# Designing a minibinder for Butyrivibrio YukD

The target is YukD, a protein of the WXG100 protein secretion system (Wss) from Butyrivibrio.

Target sequence: MILVDLQVVSLDRHYQFSLDESKTVFELITEIKDILCQKEQCEMMGDDDDLMLCSVSQNRILEKGKTLSQQGVRSAERLLLF

Starting binder sequence: SEAEEIKKRIESFRKRLKEYGLKSSSEKVRRFIKEIEEEGEGASPEELIIAFIQFLAELSEEQ

Every structure and every effect on binding described here comes from computation, not from experiment.

## The contact faces of binder helices 1 and 3

Trial 1 changes Y to M at position 20 and E to I at position 46, and the variant is predicted to be affinity-lowering. The comparison is always with the template, the best design so far, which for now remains the starting binder. Its Y20, on helix 1, rests against the target's V9, while its E46, on helix 3, makes no lasting contact. Losing the ring may matter, but the variant cannot be placed reliably on the target, so its contacts are unknown.

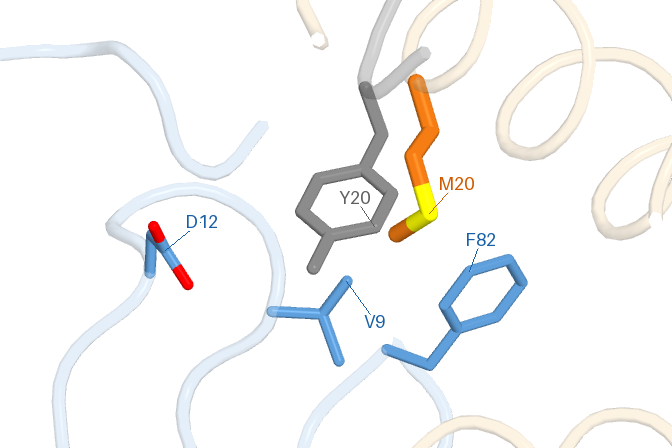
Y to M at position 20 near target V9, D12 and F82, with the old side chain gray, the new one orange and target residues blue. Only one of the repeated predictions is pictured each time, with dashes for its possible hydrogen bonds; the discussion ignores those that don't recur across predictions.

In trial 2, modeling suggests that with S to Q at position 12 and I to W at position 49, the binder loses affinity. The template's S12 hydrogen-bonds to target D50, and its I49 lies against target I61. Both replacements are larger and might crowd these sites, though no dependable pose emerges to show it.

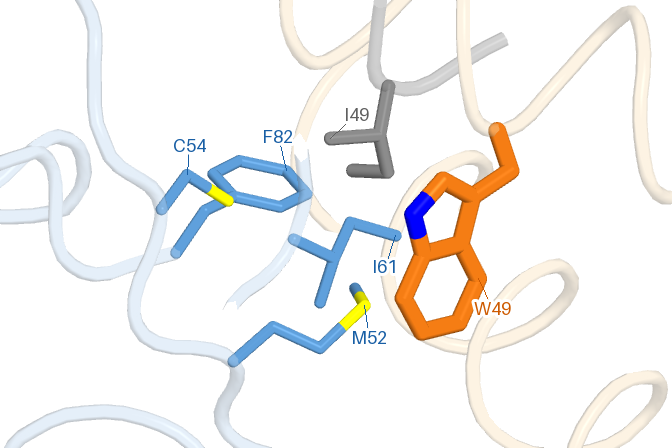
I to W at position 49, laid onto the earlier design's pose, with target M52, C54, I61 and F82.

Trial 3 brings E to L at position 46 and L to G at position 56; the binder is now expected to bind less readily. The template's L56 covers target V9 and L80. Glycine removes that hydrophobic side chain and tends to destabilize helices, making it the likelier culprit, but the changes come together and the binding mode is unresolved.

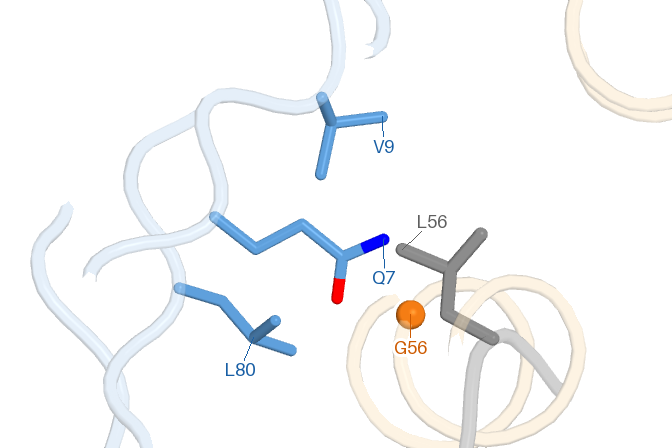
L to G at position 56, with target Q7, V9 and L80.

Trial 4 is R to Y at position 16 with S to N at position 60: a worse binder, by prediction. The template's R16 lies against target F82 and hydrogen-bonds to the backbone of target D50 and F82, while its S60 only grazes target Q7, H14 and R78. Tyrosine probably cannot reproduce arginine's several hydrogen bonds, although the variant's placement is too uncertain to check.

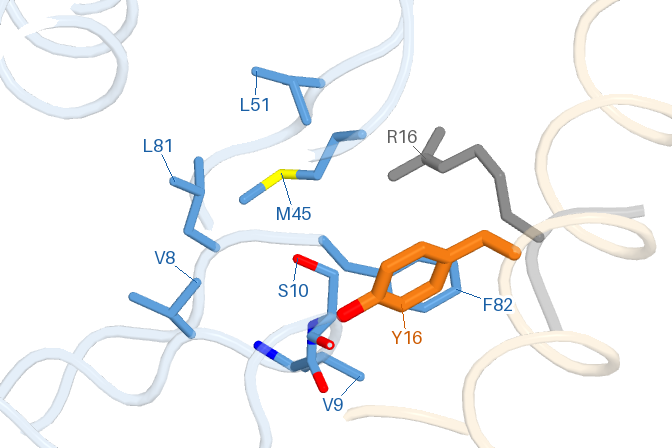
R to Y at position 16, laid onto the earlier design's pose, with target residues including V9, S10, M45 and F82.

What trial 5 does, with R to W at position 16 and A to Y at position 57, is reduce predicted binding. A rigid ring again replaces the binder's flexible arginine, and another replaces its small A57, which just brushes target V56 and R78. Either could fit poorly, and no trustworthy pose settles the question.

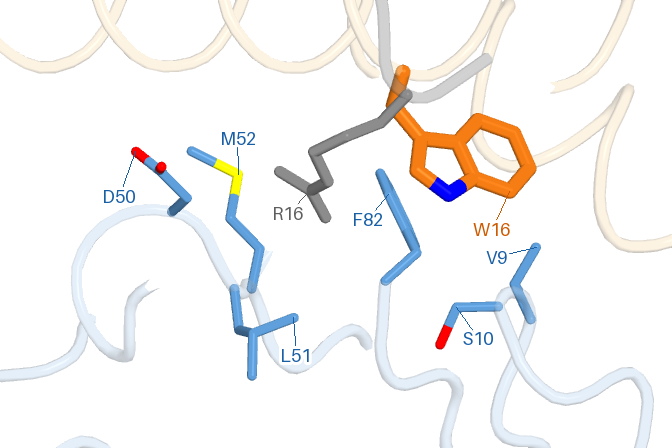
R to W at position 16, with target residues including D50, M52 and F82.

Consider trial 6, F to G at position 13 and R to Y at position 16. Relative to the template, computed affinity is lowered. The binder gives up both R16 and the F13 ring that sits against target M52 and F82, plausibly undermining the hold of helix 1. This variant also lacks a clear pose, and the starting binder is still the template.

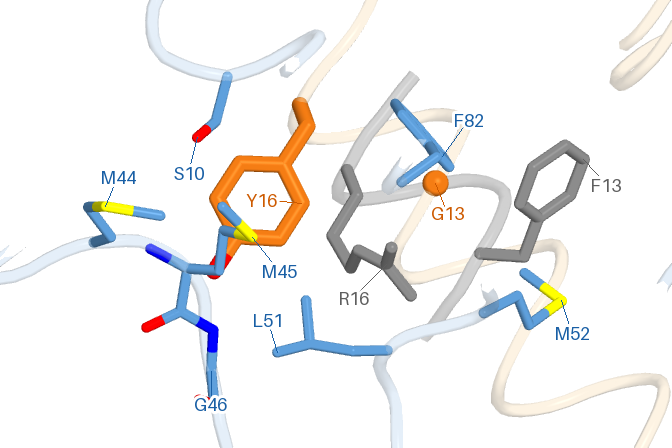
R to Y at position 16 and F to G at position 13, laid onto the earlier design's pose, with target residues including M45, M52 and F82.

## Around the target's F82 and C54 to I61

Trial 7, F to L at position 13 with S to K at position 25, is predicted to be affinity-enhancing and becomes the template. The binder's L13 meets target M52 and F82 just as phenylalanine did, and its K25, on helix 2, has no steady partner. Helix 3 adjusts: binder L56 gains contact with target F82 and a backbone hydrogen bond to target Q7, while binder F52 leaves F82. The smaller leucine may let the helices settle differently, but neither change is tested alone.

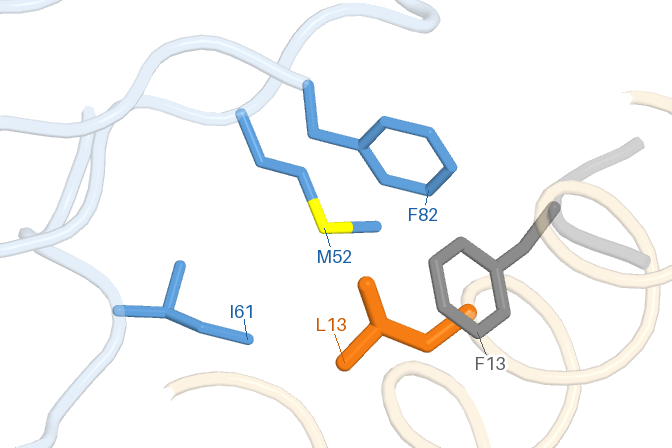
F to L at position 13, with target M52, I61 and F82.

For trial 8, modeling suggests that upon I to L at position 53 and L to F at position 56, the binder loses a great deal of affinity. The template's I53 nestles against target C54, N59 and R60, and its L56 against target V9, L80 and F82. No reliable pose is found. Since both replacements are hydrophobic, shape probably matters here as well as hydrophobicity.

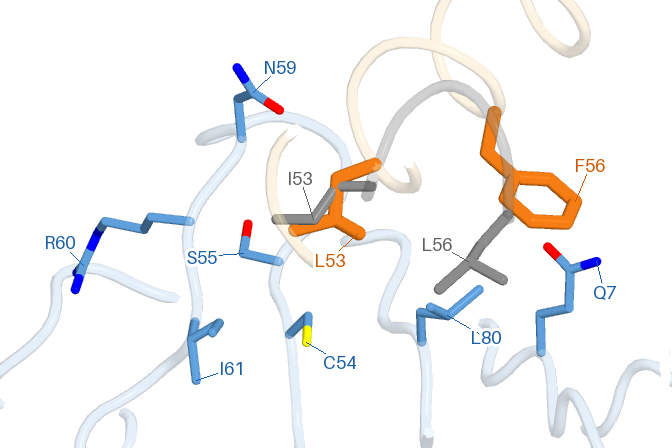
I to L at position 53 and L to F at position 56, with target residues including Q7, C54, N59 and L80.

Trial 9 carries R to H at position 9, I to A at position 53 and A to M at position 57; the binder is expected to bind far less readily. In the template, R9 touches target I61, and A57 sits against target V56 while hydrogen-bonding through its backbone to target R78. Shrinking binder I53 could leave a gap, and enlarging A57 could push helix 3 away. Without a credible pose, these remain guesses.

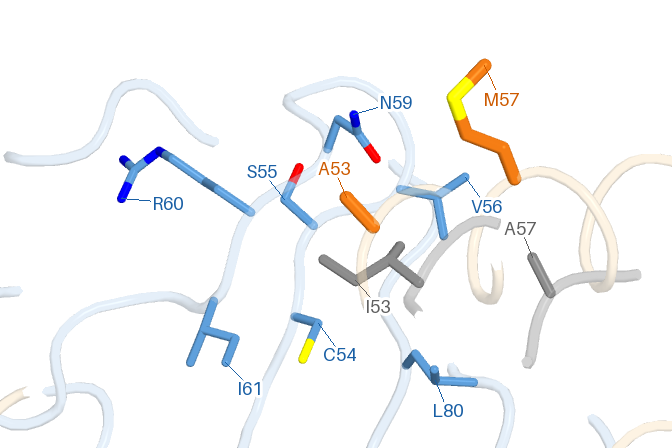
I to A at position 53 and A to M at position 57, with target residues including C54, V56, N59 and R60.

## The target's Q7 to H14 and the M44 loop

Trial 10 is Y to N at position 20 with S to M at position 60: a much better binder, by prediction, and the new template. The binder's N20 trades tyrosine's contact with target V9 for hydrogen bonds to the backbone of target S10 and M44. Its M60 spreads across target Q7, V9 and D12, with a backbone hydrogen bond to target H14, though serine's bond to target R78 is lost.

The whole pose shifts, taking binder L13 off target M52 and F82 and bringing binder I6 onto target I61. A short polar side chain at 20 and a long nonpolar one at 60 seem to suit this arrangement. The opposite choices, methionine at 20 and asparagine at 60, each appeared in a weaker-ranked variant, but the credit here stays shared.

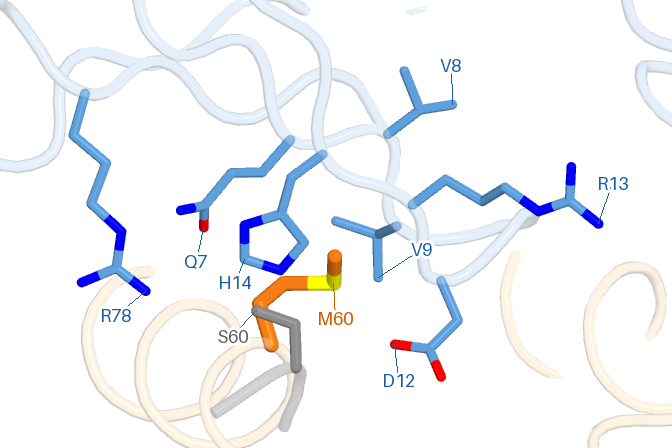
S to M at position 60, with target residues including Q7, V9, D12 and H14.

What trial 11 does, with I to L at position 6 and L to M at position 17, is boost predicted binding, so both changes are kept. The binder's L6 stays on target I61 and swaps M52 for F82. Its M17 reaches target V9 as well as S10, where leucine touched only S10, and its L13 returns to target F82. Fuller coverage of this hydrophobic patch is a reasonable explanation.

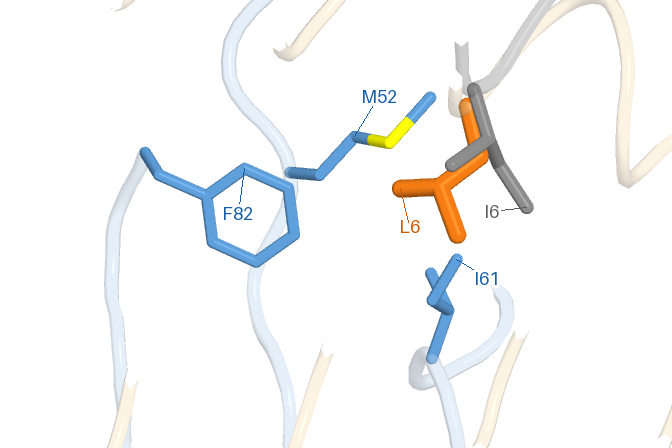
I to L at position 6, with target M52, I61 and F82.

Consider trial 12: E to H at position 19, E to A at position 38 and Q to K at position 54. Computed affinity is raised, and all three enter the template. The binder's H19 leans on target M44, where glutamate had no steady contact. Its position 38 stays off the interface, and its K54 only skims target N59, to which glutamine hydrogen-bonded. Elsewhere, binder F52 regains target F82, while binder L6 loses both its contacts. The M44 contact may help, as may removing negative charge opposite an acidic target, but the contacts give no clear answer.

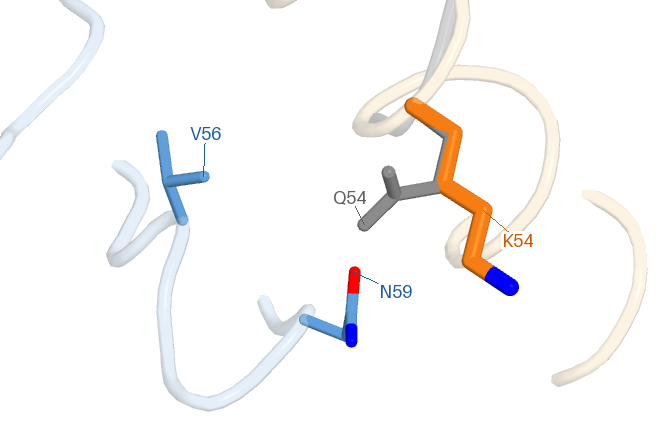
Q to K at position 54, with target V56 and N59.

Trial 13, I to N at position 49 with M to T at position 60, is predicted to be affinity-lowering and is set aside. The binder's N49 still touches target I61, though a polar amide is a less natural partner for it. Its T60 keeps target Q7 and V9 and hydrogen-bonds to R78, but loses D12 and H14. This fits the idea that methionine's reach is useful.

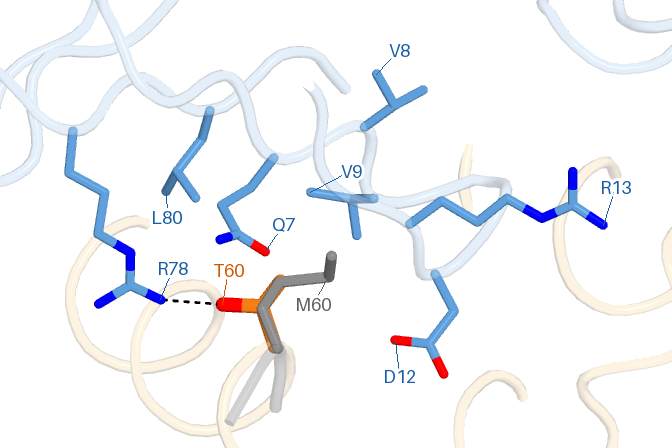
M to T at position 60, with target residues including Q7, V9, D12 and R78.

## Binder helices 1 and 2 beside the target's V9 to D12

In trial 14, modeling suggests that with L to K at position 13, A to K at position 57 and E to D at position 61, the binder loses much of its affinity. Its K13 gains hydrogen bonds to the backbone of target D50 and F82 but abandons target V9 and S10, and its R16 comes away from target M44 and M45. Binder K57 places a positive charge near target R78, while the shorter D61 loses the salt bridge that E61 made with that arginine. The new hydrogen bonds apparently cannot offset the lost packing and poorer charge pairing.

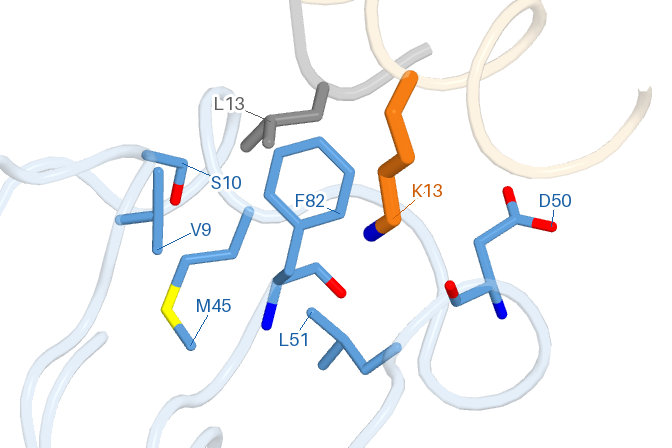
L to K at position 13, with target residues including V9, S10, D50 and F82.

Trial 15 introduces M to L at position 17 and K to Y at position 25; the binder is now expected to bind far less readily. Its L17 touches target S10 but no longer V9. Its K25, without a partner when first introduced, forms a salt bridge with target D12 in the current template, and tyrosine offers only packing and a neutral hydrogen bond. Either loss could account for the drop.

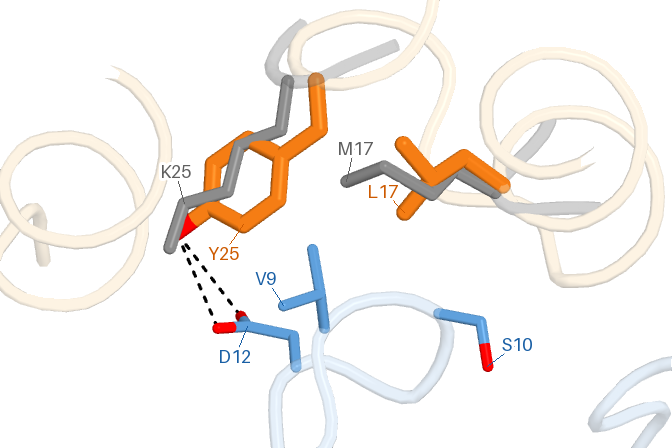
M to L at position 17 and K to Y at position 25, with target V9, S10 and D12.

Trial 16 is L to F at position 13 with K to S at position 25: a much worse binder, by prediction. This undoes trial 7. The binder's F13 touches the same target residues as leucine, V9, S10 and F82, but its S25 loses target D12 altogether. Binder R16 also loses target M44 and its hydrogen bond to the M45 backbone. Two large drops now share the loss of K25, which points toward the salt bridge, although the bulkier F13 may also disturb helix 1.

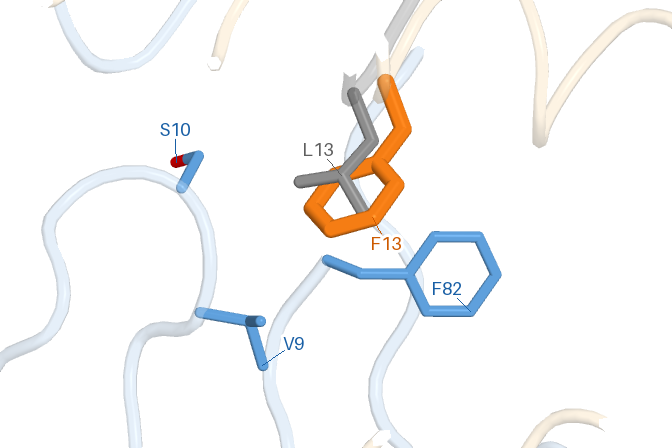
L to F at position 13, with target V9, S10 and F82.

What trial 17 does, with R to L at position 16 and N to L at position 20, is reduce predicted binding, so the template stands. Both leucines lie against target M44, but the hydrogen bonds from binder R16 to the backbone of target M45 and F82 disappear, as does the one from binder N20 to the backbone of target S10. Binder R9 also loses its hydrogen bonds. Nonpolar contact seems a poor substitute where the target exposes its backbone.

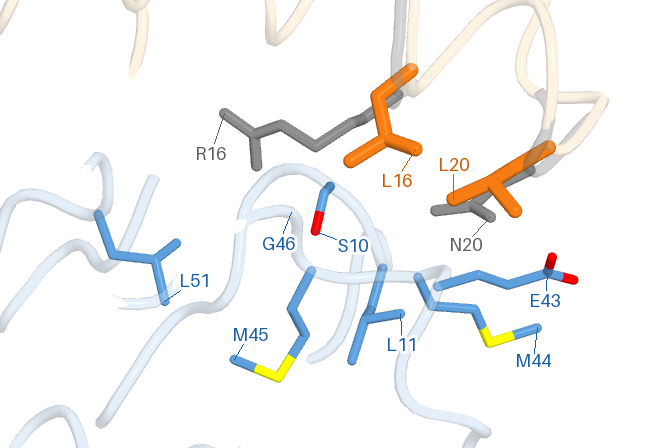
R to L at position 16 and N to L at position 20, with target residues including S10, M44, M45 and G46.

## The interface as a whole

The best design is the template from trial 12, which combines the changes of trials 7, 10, 11 and 12. It is predicted to bind far better than the starting binder, and its interface is modeled with confidence.

Final binder sequence: SEAEELKKRIESLRKRMKHNGLKSKSEKVRRFIKEIEAEGEGASPEELIIAFIKFLAELMEEQ

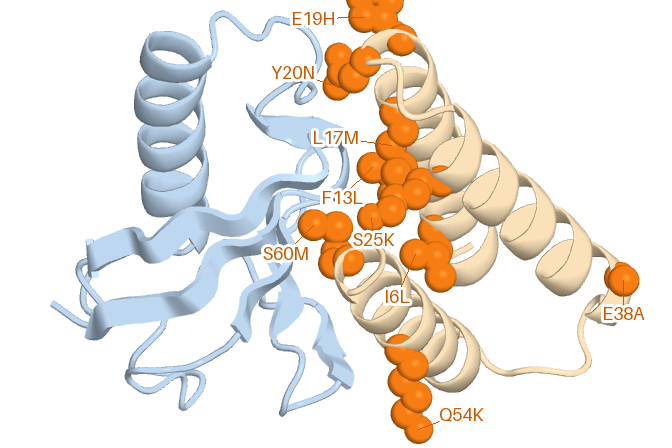
The final complex, with the target pale blue, the binder pale orange and side chains that differ from the start shown as orange spheres.

Because changes always came in groups, the preferences at single positions are inferences. The predictions favor covering the target's V9, L80 and F82 patch with nonaromatic hydrophobic side chains: binder L13, M17 and L56, with the long M60 extending toward target H14. Binder F52 adds a ring against target F82, while binder I49 and I53 hold the target's stretch from C54 to I61.

Around this core, the predictions favor hydrogen-bond donors facing the target's backbone: binder R9 at target D49 and D50, binder R16 at target M45 and F82, and binder N20 at target S10. They also favor two salt bridges, binder K25 with target D12 and binder E61 with target R78, and a small alanine at binder position 57.

On the binder, the predictions argue against glycine at 13 or 56, a ring or a charge at 13, an aromatic or leucine in place of R16, reshaping I53 and L56, bulk or positive charge at 57, a short polar side chain at 60, and giving up the lysine at 25.